Mutating a nanobody against a DUF7674 domain-containing protein

The target is a DUF7674 domain-containing protein from Enterobacterales.

Target sequence: MNKRIQEYVEELASFSDEISAELSTSVEYWKPEYPPVILLFSQLGKAIVRSILNLDENNKRILFQYIEAGMISDNDELAVAVATGLVEALVTATDDNQYLWEIIEKELGEKSKEHALAWKDFGQ

Starting nanobody sequence: EVQLVESGGGLVQPGGSLRLSCAASGFPVSARFISWVRQAPGKGLEWIGRIGVLDIPLYNPSLKSLVTISRDNSKNTLYLQMNSLRAEDTATYYCATAVTGVDGDIGFKYWGQGTTVTVSS

The two are predicted to dock like this:
């Protein structure tokens, strides 16, 4: 896992105890190696959904701005991991909960929302 | 019970070095973001830096060259190494864990009692 991706997930995990616990669990499971990047980002996306109702409105907005920054990153590996790992997990983790999906959709930035809606249409 | 206990403060000469410790109980230091924060006499709180799950520290830019944050997971302890200490570094030093650490109004939920560093000129 390259340094840019490590820094990204460390900052992402700072948004809630649920996200940081998921990162810690994945890191411990894969030791002495790093978790596979796409799998890790998928796990973190699911953790975001689990914690979304416990974040205040300002923290939600900042979190999703940070996800959008990952989507438009000039680091291709990071941008792919955010798109195919994290954002797609936000969609699949809310497949059976329209209320949570509406919260997520409202907060998604432009590129994140485009990808999420394309994924939602493709898989359904 | 979540508990944080700072130690290692004391009197140091200008230009000296000091390592502070933050012993945590009730949670693994590897599972949370823990910050160092200081308060000089009669001043507000100043955030020094933090360390997270991947051992990647983030520092206050004005202090970055003077401090190093590290941890020892086997001792469940966080460290603050300070070098080239100056009189303005005289403060009470705290470790704290945040509920959320990314908004402009950082809310820390659990605090230690603090350890006092005096840099005598």
């Amino acid at each position: 896992m390259n340094k840019r991706i490590q820094e990204y997930v460390e900052e992402l995990a700072s948004f809630s105890d649920e996200i940081s616990a998921e990162l810690s669990t994945s890191v411990e499971y894969w030791k002495p190696e790093y978790p596979p990047v796409i799998l890790l980002f998928s796990q973190l996306g699911k953790a975001i959904v689990r914690s979304i109702l416990n974040l205040d409105e300002n923290n939600k907005r900042i979190l999703f701005q940070y996800i959008e920054a990952g989507m438009i990153s000039d680091n291709d590996e990071l941008a792919v991991a955010v798109a195919t790992g994290l954002v797609e997990a936000l969609v699949t983790a809310t497949d059976d909960n329209q209320y949570l999906w509406e919260i997520i959709e409202k907060e998604l930035g432009e590129k994140s929302k485009e990808h999420a809606l394309a994924w939602k249409d493709f898989g359904q | 019970e979540v508990q944080l206990v700072e130690s290692g403060g004391g009197l140091v000469q200008p230009g000296g070095s000091l390592r502070l410790s933050c012993a945590a109980s009730g949670f693994p230091v590897s599972a949370r973001f823990i910050s160092w924060v200081r308060q000089a006499p009669g001043k507000g709180l100043e955030w020094i830096g933090r360390i997270g799950v991947l051992d990647i520290p983030l520092y206050n830019p004005s202090l970055k060259s003077l401090v190093t944050i590290s941890r020892d997971n086997s001792k469940n302890t966080l460290y603050l190494q300070m070098n080239s200490l100056r009189a303005e570094d005289t403060a009470t030093y705290y470790c704290a864990t945040a509920v959320t650490g990314v908004d402009g109004d950082i809310g820390f939920k659990y605090w230690g009692q603090g350890t006092t560093v005096t840099v005598s000129s």

All structures and binding outcomes here are computed predictions, and none comes from an experiment.

The nanobody's R32 and R50 form salt bridges with target D17 and E11, respectively. Which binds more tightly, the R32H/R50F mutant or its parent, the starting design?

The parent is predicted to. The mutant cannot be placed confidently on the target. Giving up positive charge opposite acidic residues is the likely cost, though neither mutation is tested alone.

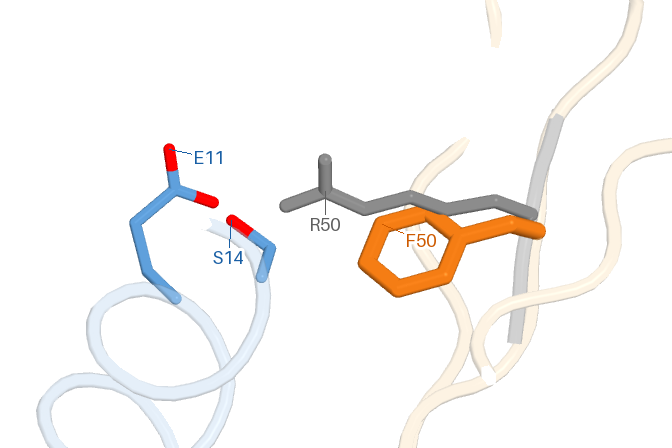
R50F near target E11 and S14, overlaid on the parent's pose, with the old side chain gray, the new one orange and target residues blue. The close-ups each come from a single predicted structure, whose polar contacts are dashed; some don't hold up in repeat predictions, and the text doesn't count them.

Nanobody F33 rests against target E10, A13, S14 and S20, while T100 grazes S14, F15 and N59. Could you say whether F33L with T100L is likely to hurt the interaction?

Yes, predicted binding weakens, and no reliable pose emerges. Leucine may cover the target's helical surface less well than a broad aromatic ring.

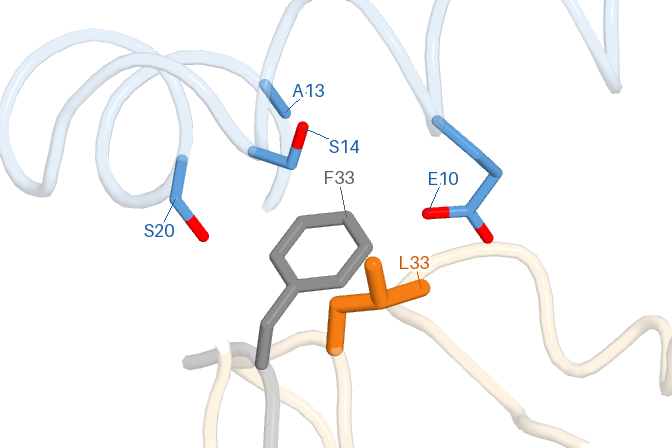
F33L beside target E10, A13, S14 and S20.

F33V replaces the same ring, and L54P replaces a CDR2 leucine that lies against target Q6 and E10 and makes a backbone hydrogen bond to E10. Should we prioritize this mutant?

No, computed binding falls, and its placement is uncertain. Valine probably fills less space, and proline, with no amide hydrogen to donate, may disrupt the loop's bonding.

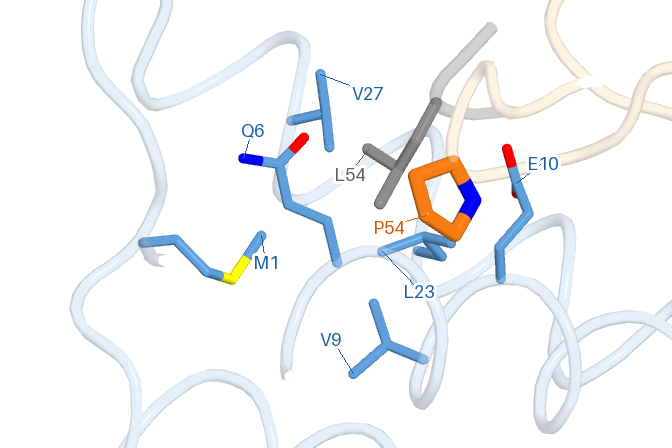
L54P overlaid on the parent's pose, near target Q6, V9, E10 and L23.

In the nanobody's CDR3, A98 just reaches target D17, and V102 leans on target F15. Would you expect A98G with V102R to improve, impair or maintain binding?

The prediction is an improvement, so this mutant becomes the parent. G98 still skims D17 and R102 still meets F15, so these contacts do not explain the gain.

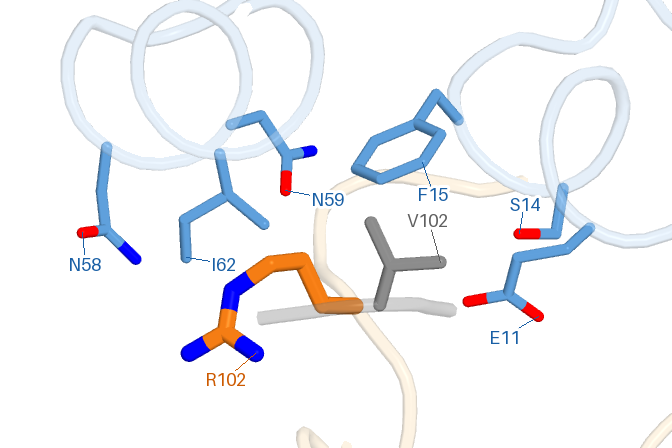
V102R among target E11, S14, F15, N59 and I62.

Nanobody V53 sits against target S20, L23 and S24, and I56 against Q6, E7 and E10. Both make backbone hydrogen bonds to E10. Can we order V53I with I56T without worrying about losing binding?

No, binding is expected to drop, and the modelled pose is unreliable. The smaller, polar threonine may cover the helix poorly, but the pair does not separate the two effects.

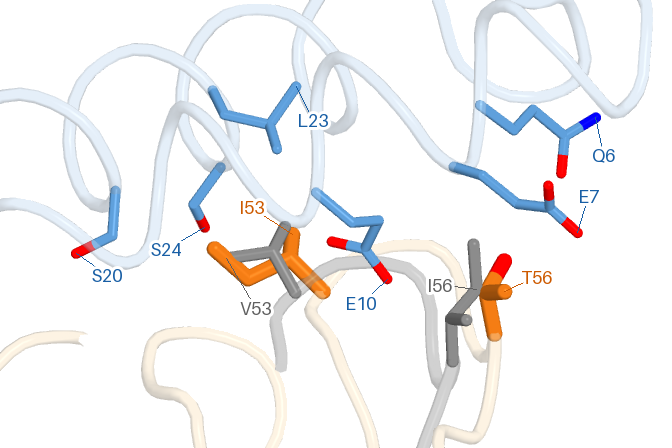
V53I and I56T with target Q6, E7, E10, S20, L23 and S24.

F33K replaces the nanobody's ring over target A13 and S14, and G52Y replaces a glycine in faint contact with target E10. Which binds more tightly, mutant or parent?

The parent does, by a wide predicted margin. The mutant has no dependable pose. Lysine lacks the ring's flat face, and tyrosine may crowd a spot that held no side chain.

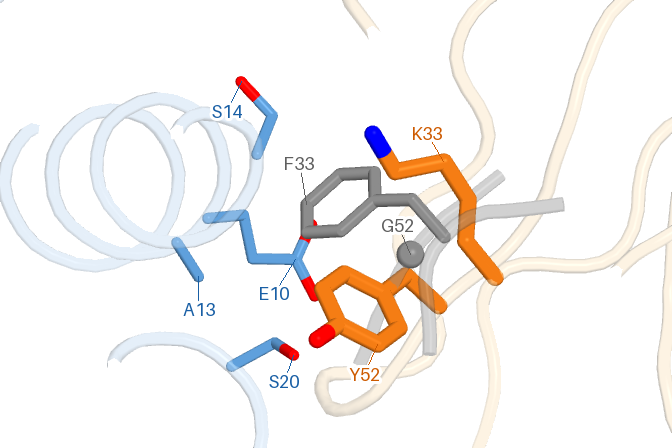
F33K and G52Y beside target E10, A13, S14 and S20.

Now pair F33K with V99H, at a CDR3 valine that brushes target S14, F15 and D17. Is that likely to hurt the interaction?

Yes, modelled binding is weaker, with no clear placement. Losing the ring is again a plausible cause. The fall is smaller than with G52Y, which suggests that V99H is the milder companion.

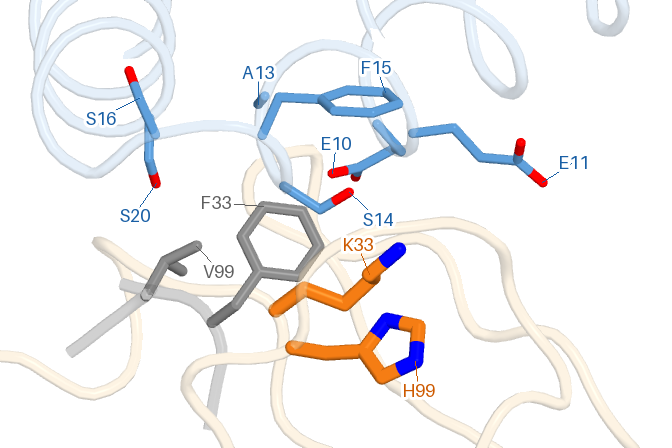
F33K and V99H near target E10, A13, S14, F15 and S20.

In the parent, R50 pairs with target E11 and hydrogen bonds to S14, while I56 covers Q6, E7 and E10. Does R50K with I56P deserve priority?

No, predicted binding falls sharply, and the complex is too uncertain to read. Lysine keeps the charge but may miss arginine's reach and hydrogen bonding, while proline could break the backbone bond from position 56 to target E10.

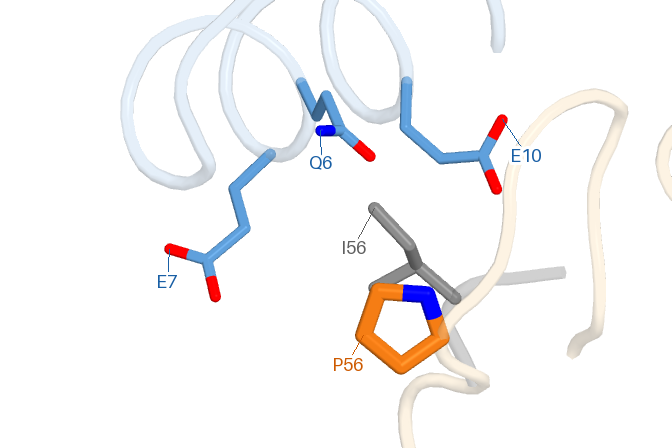
I56P overlaid on the parent's pose, beside target Q6, E7 and E10.

The parent's L54 touches target Q6, E10 and L23, and its R102 rests on F15. Will L54P with R102F improve, impair or maintain binding?

It is predicted to impair binding severely, and no trustworthy pose results. Both mutants carrying L54P fare badly, consistent with proline disturbing the backbone bond to target E10, although R102F may contribute here.

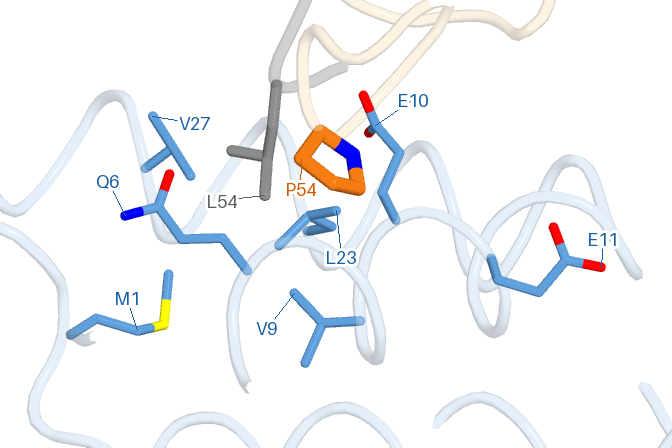
L54P overlaid on the parent's pose, with target Q6, E10, E11 and L23.

Nanobody L58 has only glancing contact with target E11, as does G101 with target N59. Is L58K with G101A safe to order?

Yes, computed binding improves, and this is the new parent. K58 forms a salt bridge with E11, and A101 makes a hydrogen bond with target S14, backbone to backbone. Nanobody V99 gains a similar bond with D17 and T100 settles against F15, while A31 loses its backbone bond to target S20. Better charge pairing, a better seated CDR3, or both could account for the gain.

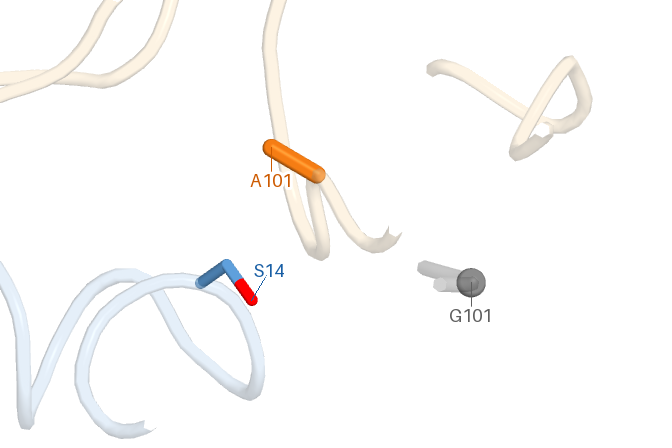
G101A beside target S14, with the previous binder overlaid on the new pose.

Nanobody F33 still covers target E10, A13, S14 and S20, and R102 now hydrogen bonds to N59 as well as touching F15. Which binds more tightly, the F33L/R102L mutant or the parent?

The prediction strongly favors the parent. L33 keeps only E10 and S14, and L102 meets target I62 in place of F15 and N59. Elsewhere, nanobody V53 loses S20, L54 loses L23, and V99 loses its bond with D17. The shorter side chains appear to loosen the wider interface.

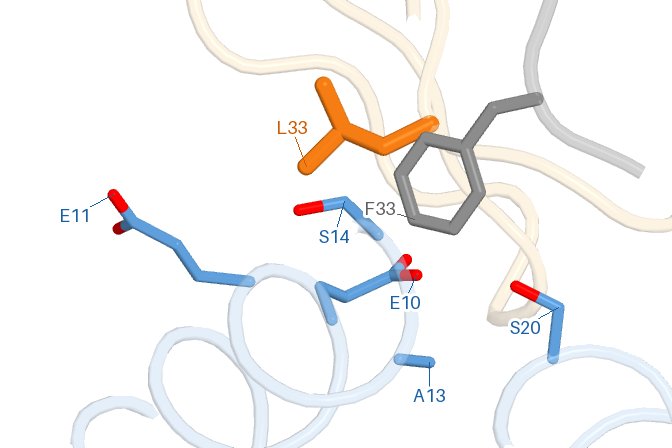
F33L among target E10, E11, A13, S14 and S20.

Nanobody V53 lies against target S20, L23 and S24, and D103 sits near target E11, another acidic residue. Would you say that V53I with D103P hurts the interaction?

No, it is predicted to help, and the mutant becomes the parent. I53 keeps L23, S24 and the backbone bond to E10, though not S20, and P103 only grazes E11. Nanobody V99 adds a backbone bond to D17, while R32 loses its salt bridge there and L54 loses L23. Relief of charge repulsion is a likely reason. V53I also appeared in a weaker mutant, so its own effect is unclear.

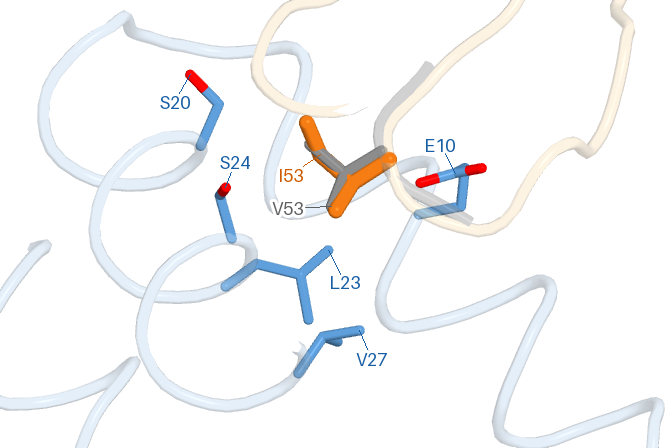
V53I with target E10, S20, L23, S24 and V27.

F33M replaces the nanobody ring spanning target E10, A13, S14 and S20, and V99A trims the residue whose backbone bonds to target D17. Should this pair go high on our list?

No, expected binding drops steeply. M33 reaches only A13 and S14. A99 touches target S16 and retains a bond to D17, but the pairing between backbones is gone. Nanobody I53 and L54 pick up S20 and Y34, respectively, yet R50 and A101 lose their bonds to S14, and R102 leaves F15. The ring, the valine or both may help hold CDR3 in place.

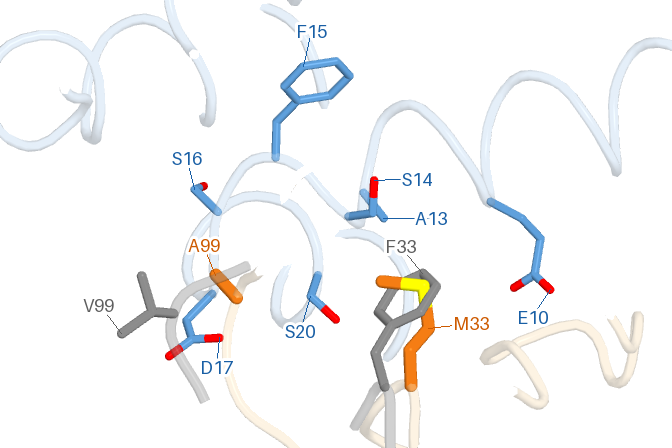
F33M and V99A near target E10, A13, S14, S16, D17 and S20.

Nanobody S30 and D55 only skim target S24 and E10, respectively. What is your estimate for S30N with D55F: better, worse or unchanged?

Predicted binding is worse. Both new side chains remain marginal contacts. Nanobody R102 gains target I62, but K58 loses its salt bridge with E11 and V99 loses a bond to D17, so the harm may be indirect.

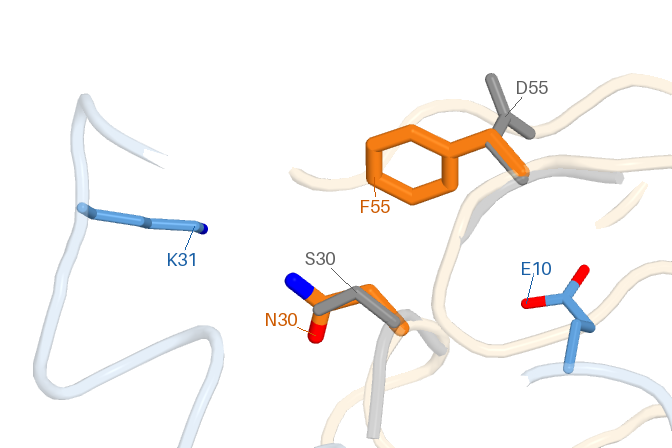
S30N and D55F with target E10 and K31.

The nanobody's V99 and A101 bond to the backbone of target D17 and S14, respectively. Can we order V99I with A101S without fear of losing binding?

No, modelled binding declines. Both bonds between backbones survive, and nanobody R32 regains its salt bridge with D17, but I99 lacks valine's additional bond to that residue. These mixed changes do not clearly explain the decline.

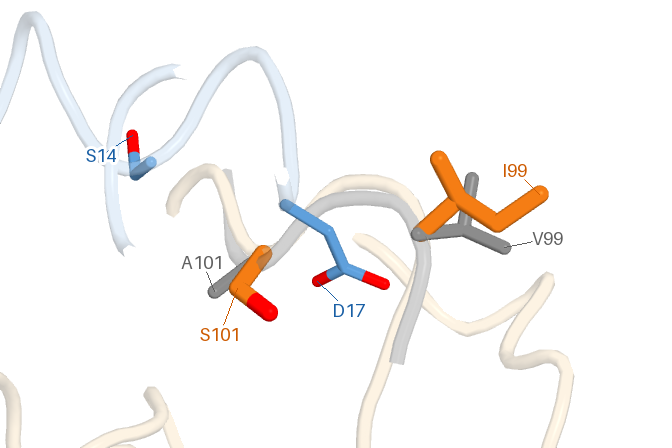
V99I and A101S beside target S14 and D17.

F33K puts a charge where the nanobody's ring covers target A13 and S14, and R50F puts a ring where its arginine bonds to E11 and S14. Which binds more tightly, parent or mutant?

The parent is predicted to bind far more tightly, and the mutant finds no convincing pose. Ring and charge probably each need their own site, since phenylalanine cannot form a salt bridge with E11.

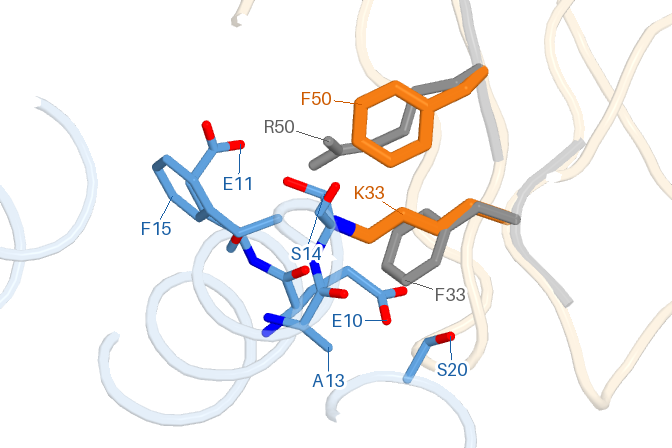
F33K and R50F overlaid on the parent's pose, near target E10, E11, A13 and S14.

Nanobody G52 lightly contacts target E10, and I56 lies along Q6, E7 and E10. Is G52K with I56K likely to hurt binding to this acidic stretch?

Yes, the computed loss is large, and the pose is uncertain. Opposite charge alone seems insufficient: lysine may not fit at position 52, and may pack less well than isoleucine at 56.

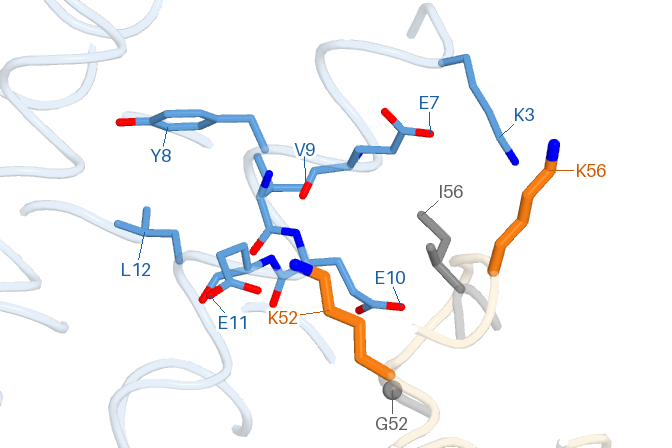
G52K and I56K overlaid on the parent's pose, near target K3, E7, E10 and E11.

The best design of the series carries V53I, L58K, A98G, G101A, V102R and D103P. It is predicted to bind far better than the start, and its interface is modelled with confidence.

Final nanobody sequence: EVQLVESGGGLVQPGGSLRLSCAASGFPVSARFISWVRQAPGKGLEWIGRIGILDIPKYNPSLKSLVTISRDNSKNTLYLQMNSLRAEDTATYYCATGVTARPGDIGFKYWGQGTTVTVSS

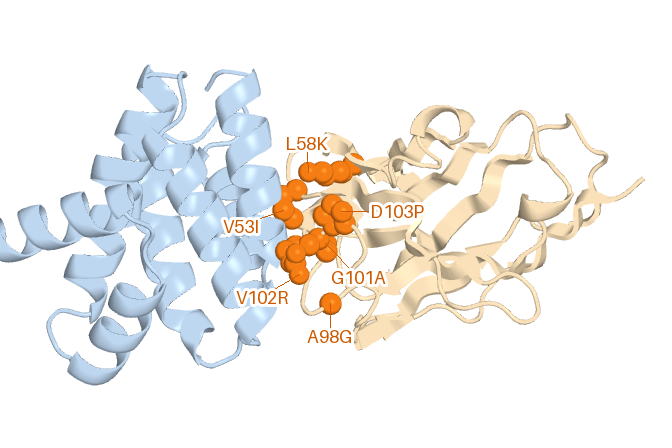
The final complex, with the target pale blue, the nanobody pale orange and side chains that differ from the start as orange spheres.

So what does this target want from a binder? The predictions favor an aromatic F33 over target E10, A13, S14 and S20, and aliphatic side chains at nanobody positions 53, 54 and 56, which pack against the helices and make backbone bonds to E10. They favor positive R50 and K58 facing target E11, with no acidic residue nearby at 103. In CDR3, they favor V99 and A101 pairing with the backbone of target D17 and S14, and T100 and a long R102 resting on F15.

They disfavor replacing the nanobody's F33 or R50, proline at 54 or 56, polar side chains at 56, and bulk at G52. Because every mutation comes with a partner, each of these single-position preferences remains an inference.